Side-chain changes in a nanobody modelled against an FkbM family methyltransferase

The target was an FkbM family methyltransferase from Pseudomonadota, possibly a single domain of it, with the sequence: MLDPGELVAPALLKIDVQGHEYEALEGAAGVLAGFEQVVVEVSFVELYEGQKLAGDVTALLHDAGFALAGVFNLRRARSGACLQADFLFERGGGGD

The starting nanobody, numbered sequentially like the target and not by an antibody scheme, was: QVQLQESGGGLVQAGGSLRLSCAASGRTDGLYRSGWFRQAPGKEREFVTAINWNGGPPNYADSVKGRFTISRDNAKNTAYLQMNSLKPEDTAVYYCAGVFRDPSNPRLYYLYWGQGTQVTVSS

All structures and binding outcomes described here were predicted by computation, and none was measured in an assay.

The first design carried V99N, in the nanobody's CDR3, where the valine had rested against target F35. Its affinity was estimated to be far lower than that of the starting design, and the change was dropped. The variant could not be placed on the target with confidence. Asparagine is close to valine in size but polar, and its amide probably lacked hydrogen-bonding partners beside the phenyl ring.

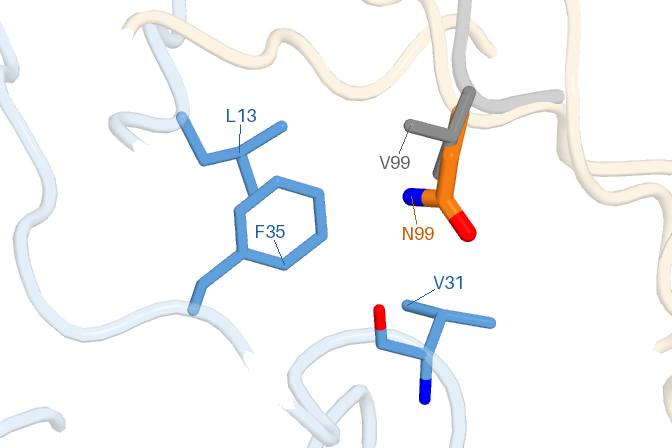
V99N laid onto the earlier design's pose, with the old side chain in gray, the new one in orange and target L13, V31 and F35 in blue. Only one of the repeated predictions is pictured each time, with dashes for its possible hydrogen bonds; the discussion ignores those that don't recur across predictions.

The next design combined N59T/R107W/Y109R. In CDR2, N59 had touched target M1 and L2. In CDR3, R107 had lain along target V8, A9 and P10, hydrogen bonding to the A9 backbone, while Y109 had contacted target L7, A11 and F35. Their main chains were bonded to a target strand, R107 at L12 and Y109 at L12 and K14. Modelled with the target, the variant seemed a weaker binder than the start and was set aside. No reliable pose emerged. A charge among the nonpolar neighbours of position 109 may have been costly, but the effects of the three changes could not be separated.

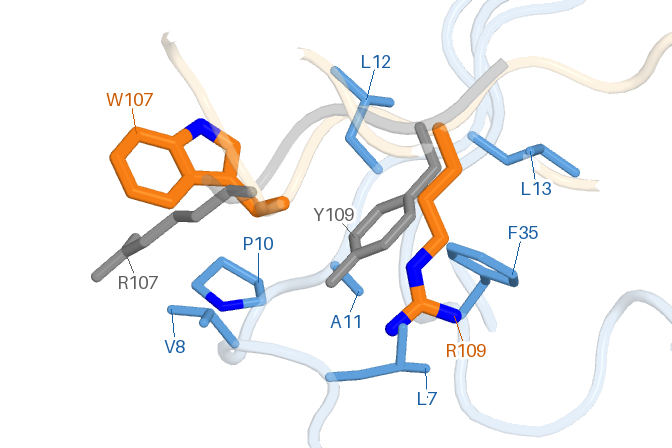
Y109R and R107W laid onto the earlier design's pose, with target L7, V8, P10, A11, L12, L13 and F35.

Y109I altered only the tyrosine that had lain against target L7, A11 and F35. The predicted outcome was a large loss of affinity, so the tyrosine stayed. The model gave no dependable complex, which suggested that hydrophobic character alone was not enough here. The shorter, branched isoleucine probably could not cover the surface reached by a flat ring.

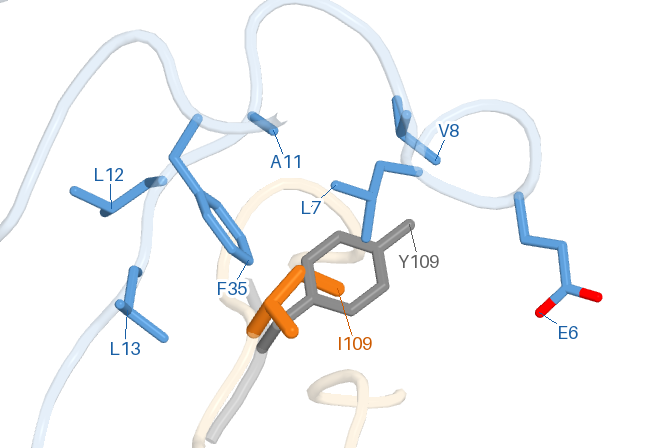
Y109I shown with target L7, A11, F35 and neighbouring residues.

In CDR1, R33K replaced an arginine that had touched target L2 and V31 and hydrogen bonded to the backbone of target V31 and A33. Predicted binding deteriorated relative to the start, and the change was not kept. With the pose uncertain, one could only infer that lysine retained a charge beside nonpolar residues while giving up the guanidinium group's reach and hydrogen-bonding geometry.

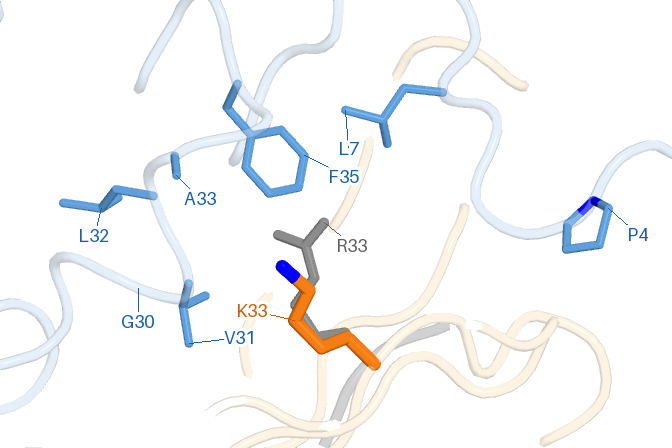
R33K shown with target V31, A33 and the surrounding residues.

I51P changed a CDR2 residue that had only grazed target L2. The modelled interface was plausibly less stable than that of the start, and isoleucine was retained. No convincing pose was found, and so marginal a contact did not explain the result. Proline, which lacks a backbone NH and restricts the main chain, may have disturbed the nanobody's own structure.

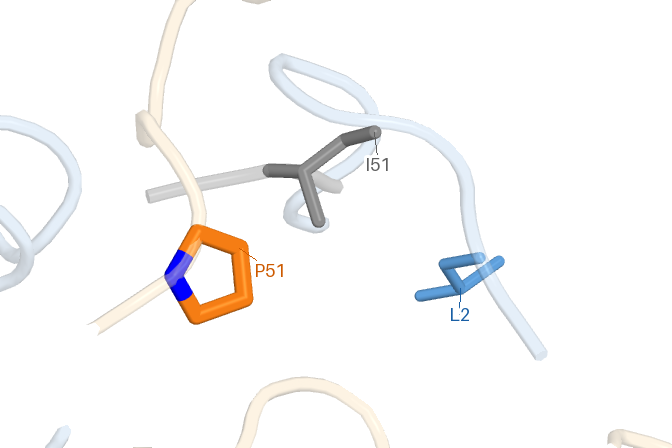
I51P shown with target L2.

The following design carried L111F in CDR3. The leucine had packed against target I15, with its main chain bonded to that of target K14. The variant's affinity was estimated to be higher than that of the start, and it became the best design so far. Phenylalanine preserved both interactions and also reached target V17 and A24, apparently filling a nonpolar space between the strand and a helix. That seemed to outweigh losses elsewhere: nanobody Y32 and N52 gave up hydrogen bonds to the backbone of target E6 and D3, respectively, and nanobody R33 left target L2.

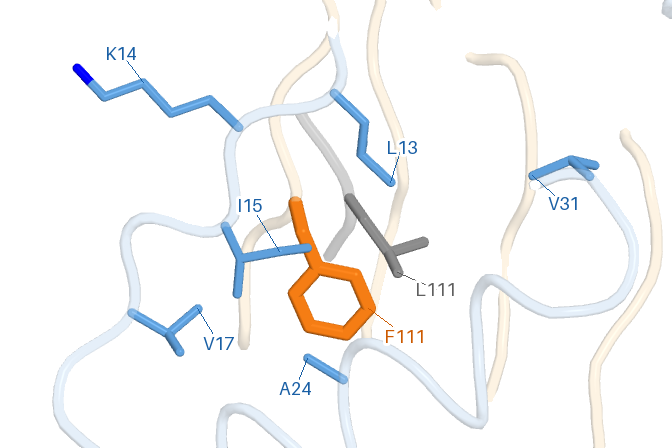
L111F shown with target K14, I15, V17, A24 and nearby residues.

On this background, R33M replaced an arginine that now only brushed target G30 and V31. In the modelled complex the variant appeared a stronger binder than the best design so far, and the change was carried forward. Methionine settled against target V31, and nanobody Y109 gained a hydrogen bond to the backbone of target V8. Taken with the lysine result, this suggested that the helix surface suited a flexible, uncharged side chain better than a cation.

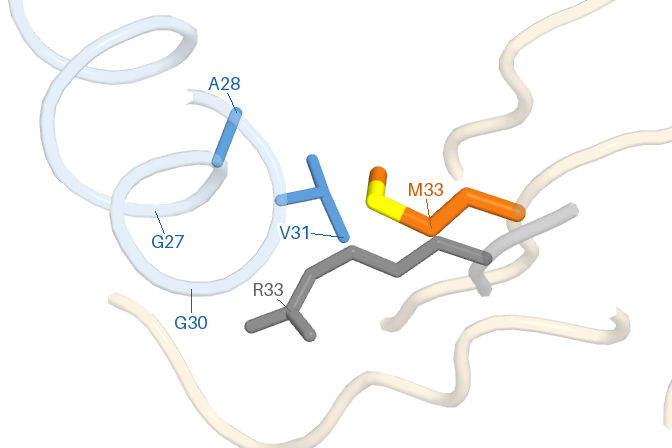
R33M shown with target G27, A28, G30 and V31.

R107S shortened the CDR3 side chain that had run along target V8, A9 and P10 and bonded to the A9 backbone. The prediction was a loss of affinity against the best design so far, and arginine stayed. Serine maintained the main-chain bond with target L12 and found a hydrogen bond to the backbone of target P10, but the packing along the loop disappeared, as did the bond to A9. The length of arginine probably mattered along with its polar tip.

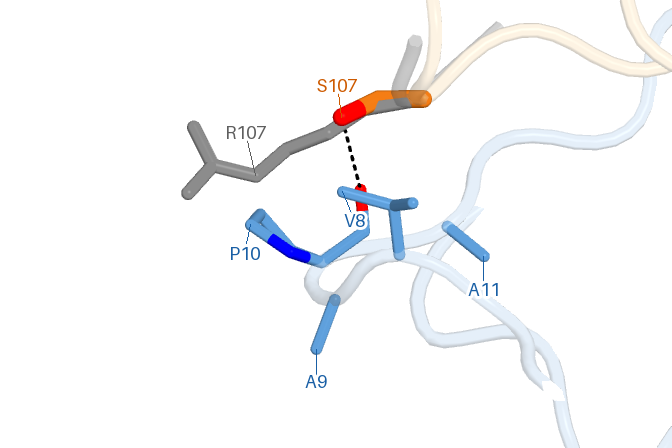
R107S shown with target V8, A9, P10 and A11.

The next design combined W53Y/L108M/Y109W. In CDR2, W53 had scarcely reached target P4, while in CDR3 L108 had rested on target L12. Y109 had contacted target L7, A11 and F35, with hydrogen bonds to the backbone of V8, L12 and K14. Predicted binding improved over the best design so far, and all three changes were adopted. Y53 now packed against target P4, whereas M108 had little contact with L12. W109 lay against target G5, L7 and F35 and kept the strand pairing, though not the A11 contact or the V8 bond. Elsewhere, nanobody L31 formed main-chain bonds with target D3 and G5, and framework F37 reached target A24. A closer fit around the target's N-terminal loop was a possible reason, but no single change could be credited.

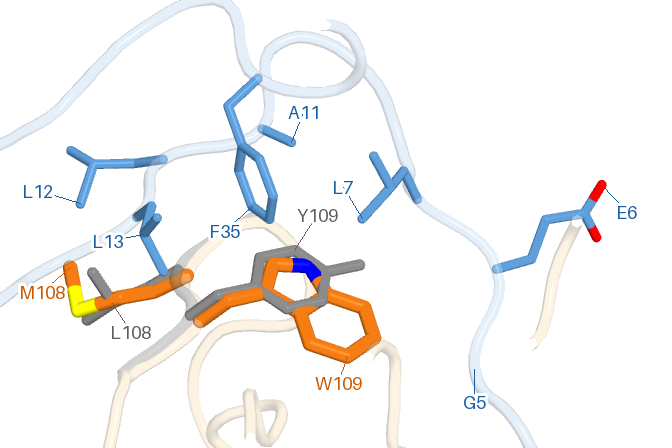
Y109W and L108M shown with target G5, L7, L12, F35 and adjacent residues.

Y32V replaced a CDR1 ring that by then lay against target L7, V31 and F35. The computed interface was plausibly much less stable than that of the best design so far, and the change was discarded. No trustworthy pose remained. Valine was probably too short to span these hydrophobic residues, two of which also met nanobody W109.

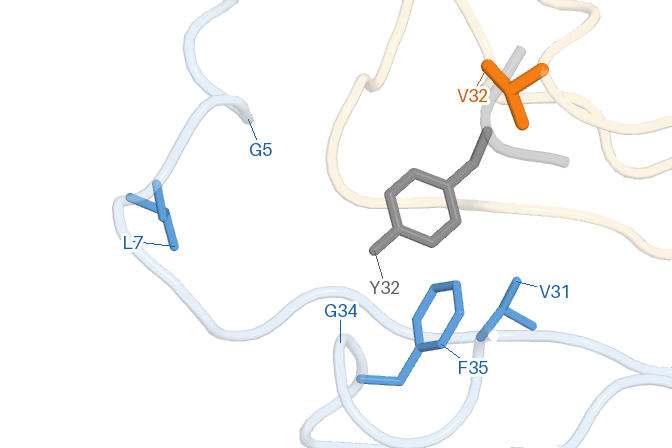
Y32V shown with target G5, L7, V31, G34 and F35.

In D29N/R107H/F111G, the CDR1 aspartate had made only slight contact with target L2. R107 had touched target P10, and F111 had contacted target V17, A24 and A28, with their main chains bonded to target L12 and K14, respectively. Affinity was estimated to be far below that of the best design so far, and none of the changes was kept. The complex could not be modelled with confidence. Removing the ring at position 111 was a likely contributor, although the other changes may have added to the loss.

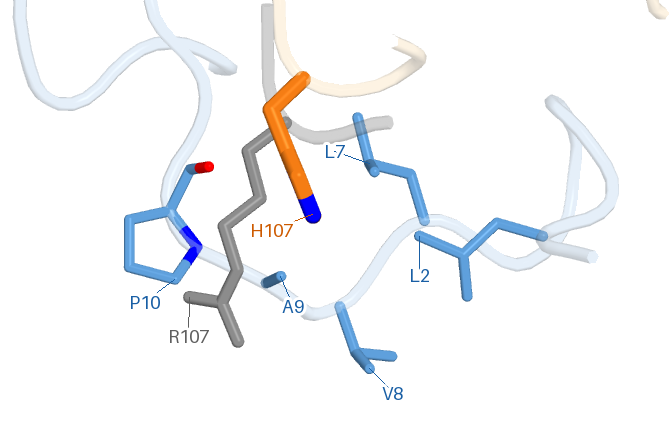
R107H shown with target L2, L7, V8, A9 and P10.

L31V shortened a CDR1 residue that had packed against target L2 and paired its main chain with target D3 and G5. Modelled with the target, the variant seemed a stronger binder and became the best design so far. The new valine kept all these interactions, and nanobody N54 gained a hydrogen bond to the backbone of target G30. The local contacts did not explain the gain, though valine's preference for an extended backbone may have supported the pairing.

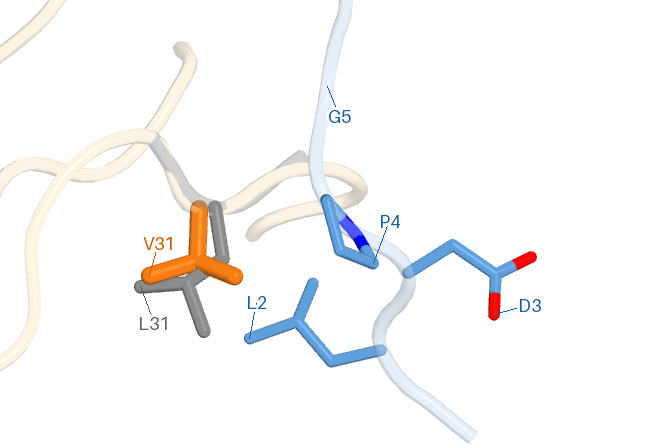
L31V shown with target L2, D3, P4 and G5.

Y110F removed the hydroxyl from a CDR3 tyrosine that had lain against target K14. Essentially no change in affinity was predicted, and the best design so far kept its tyrosine. Phenylalanine made the same contact, suggesting that the ring provided the packing and the hydroxyl added little.

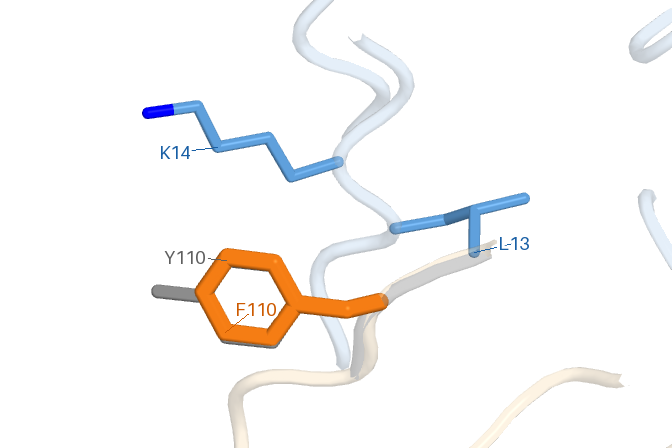
Y110F shown with target L13 and K14.

The next design carried Y53P/R107P/F111L. Y53 had rested on target P4, and R107 had contacted target V8 and P10 and bonded to the backbone of A9 and L12. F111 had packed against target I15, V17 and A24 while pairing with K14. Predicted binding deteriorated sharply relative to the best design so far, and the set was dropped. No reliable pose was obtained. Proline at 107 could have distorted the strand pairing, and proline at 53 removed an aromatic contact. Leucine at 111 had supported a pose in the starting design, so it was unlikely to be the whole cause.

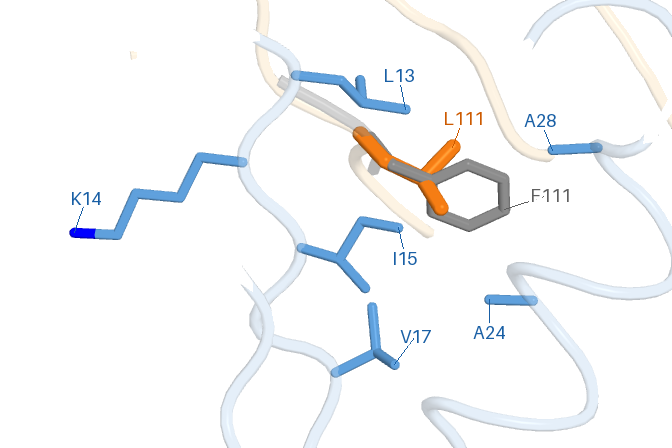
F111L shown with target I15, V17, A24 and neighbouring residues.

F111A, made alone, reduced the side chain lying against target I15, V17 and A24 to a methyl group. The modelled interface was plausibly far less stable than that of the best design so far, and phenylalanine stayed. The binding pose became uncertain. Since alanine could in principle still bond through its main chain to target K14, the loss pointed to the missing hydrophobic bulk.

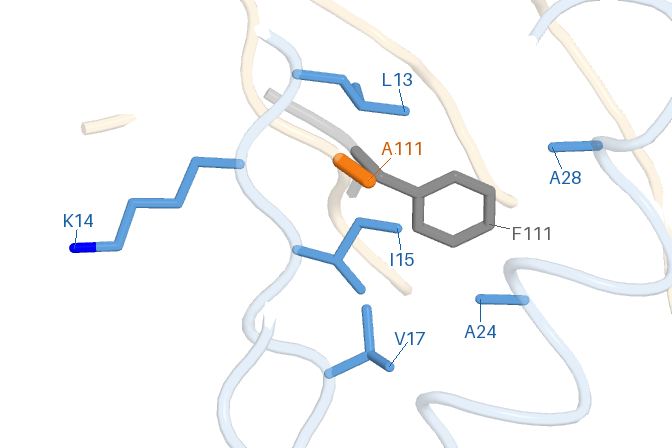
F111A shown with target L13, K14, I15, V17, A24 and A28.

T28S took a methyl group from a CDR1 threonine that had touched target L2. Affinity was estimated to be close to that of the best design so far, and the change was not adopted. Serine retained only a glancing contact with L2, so this packing appeared to contribute little.

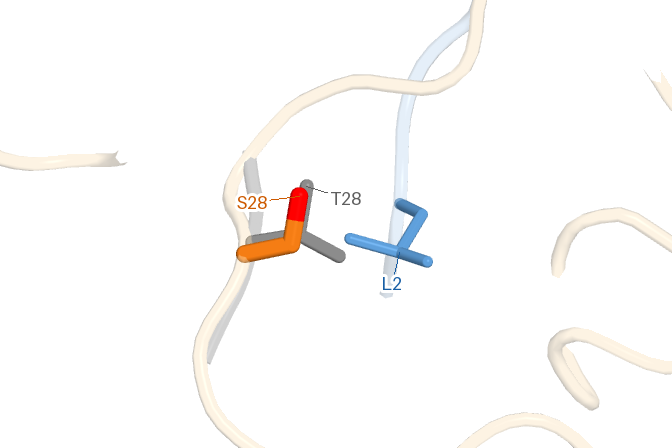
T28S shown with target L2.

F111G, this time on its own, removed the side chain that had contacted target I15, V17 and A24. The modelled variant seemed a much weaker binder than the best design so far and was discarded. As with alanine, no dependable pose was found. Glycine presumably left the nonpolar space empty and may also have loosened the main chain. This change could by itself account for the large predicted loss with D29N/R107H/F111G.

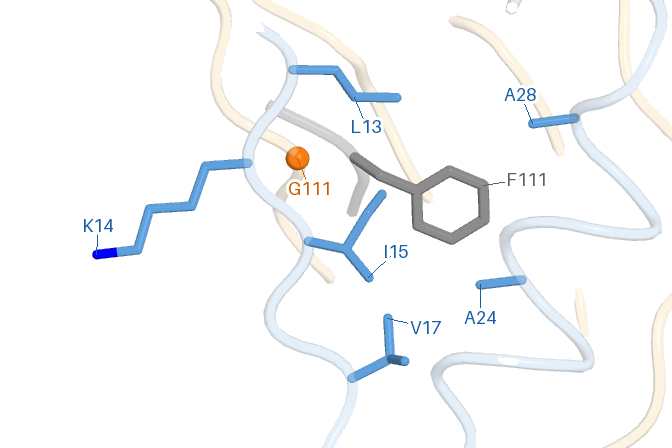
F111G shown with target I15, V17, A24 and nearby residues.

N52D introduced a negative charge in CDR2, where the asparagine had lain against target G30 and V31. The predicted outcome was a loss of affinity against the best design so far, and asparagine was retained. Aspartate still touched target V31 but no longer G30. Its carboxylate was probably costly to shield from water beside residues that offered no opposite charge.

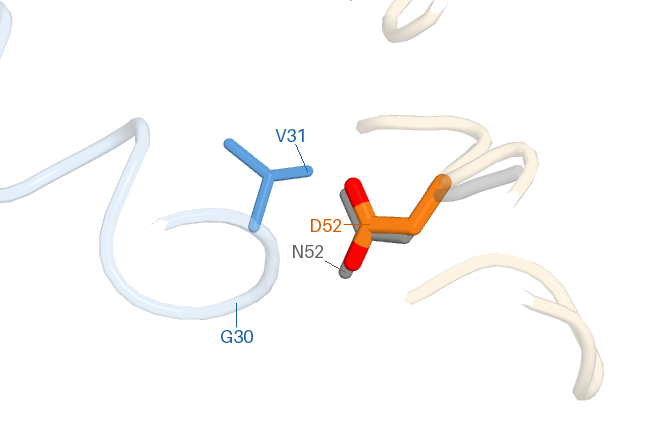
N52D shown with target G30 and V31.

W109M replaced the CDR3 ring that had contacted target G5, L7 and F35, at a position whose main chain paired with target L12 and K14. Predicted binding deteriorated relative to the best design so far, and tryptophan stayed. Methionine preserved the pairing and the L7 and F35 contacts, exchanging G5 for target L13, while nanobody P106 reached target V8. These new contacts apparently did not make up for a broad aromatic face, in keeping with the earlier isoleucine result.

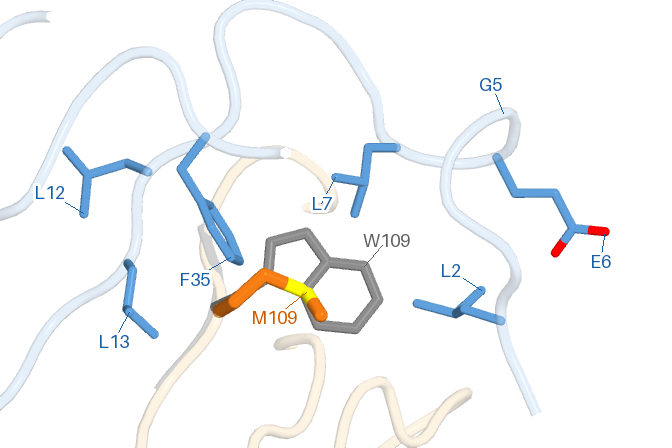
W109M shown with target G5, L7, L13, F35 and surrounding residues.

The best design overall carried L31V/R33M/W53Y/L108M/Y109W/L111F. It was predicted to bind far better than the start, with a confidently modelled interface, and its sequence was: QVQLQESGGGLVQAGGSLRLSCAASGRTDGVYMSGWFRQAPGKEREFVTAINYNGGPPNYADSVKGRFTISRDNAKNTAYLQMNSLKPEDTAVYYCAGVFRDPSNPRMWYFYWGQGTQVTVSS

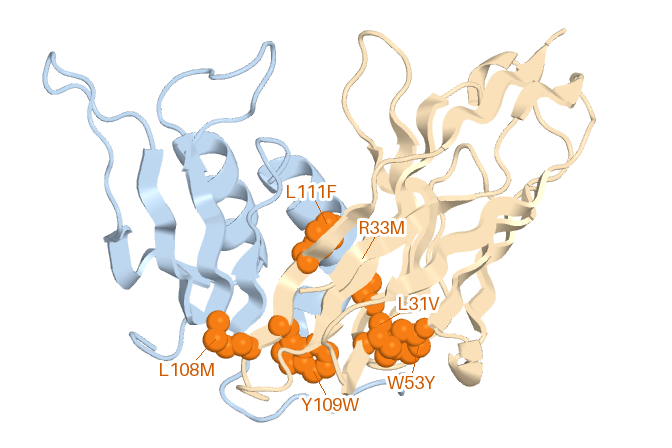
The whole final complex, with the target in pale blue, the nanobody in pale orange and the side chains that differ from the start as orange spheres.

Overall, the predictions favored a binder whose CDR3 paired with the target strand at L12 and K14, through the main chain of positions 107, 109 and 111, and whose side chains covered the adjacent nonpolar surface. Phenylalanine was preferred at 111, against target I15, V17 and A24, and aromatic residues at 32 and 109, against target L7 and F35. A long arginine suited 107, along target V8 to P10, and nonpolar valine suited 99. Near the target helix at G30 and V31, the models favored uncharged residues, namely methionine at 33 and asparagine at 52. Valine was preferred to leucine at 31, where the main chain paired with target D3 and G5. The hydroxyl at 110 and the methyl at 28 appeared dispensable, while the separate contributions of Y53 and M108 remained unknown. The predictions argued against smaller or nonaromatic side chains at 32, 109 and 111, serine at 107, a polar amide at 99, charges at 33 and 52, and proline at 51.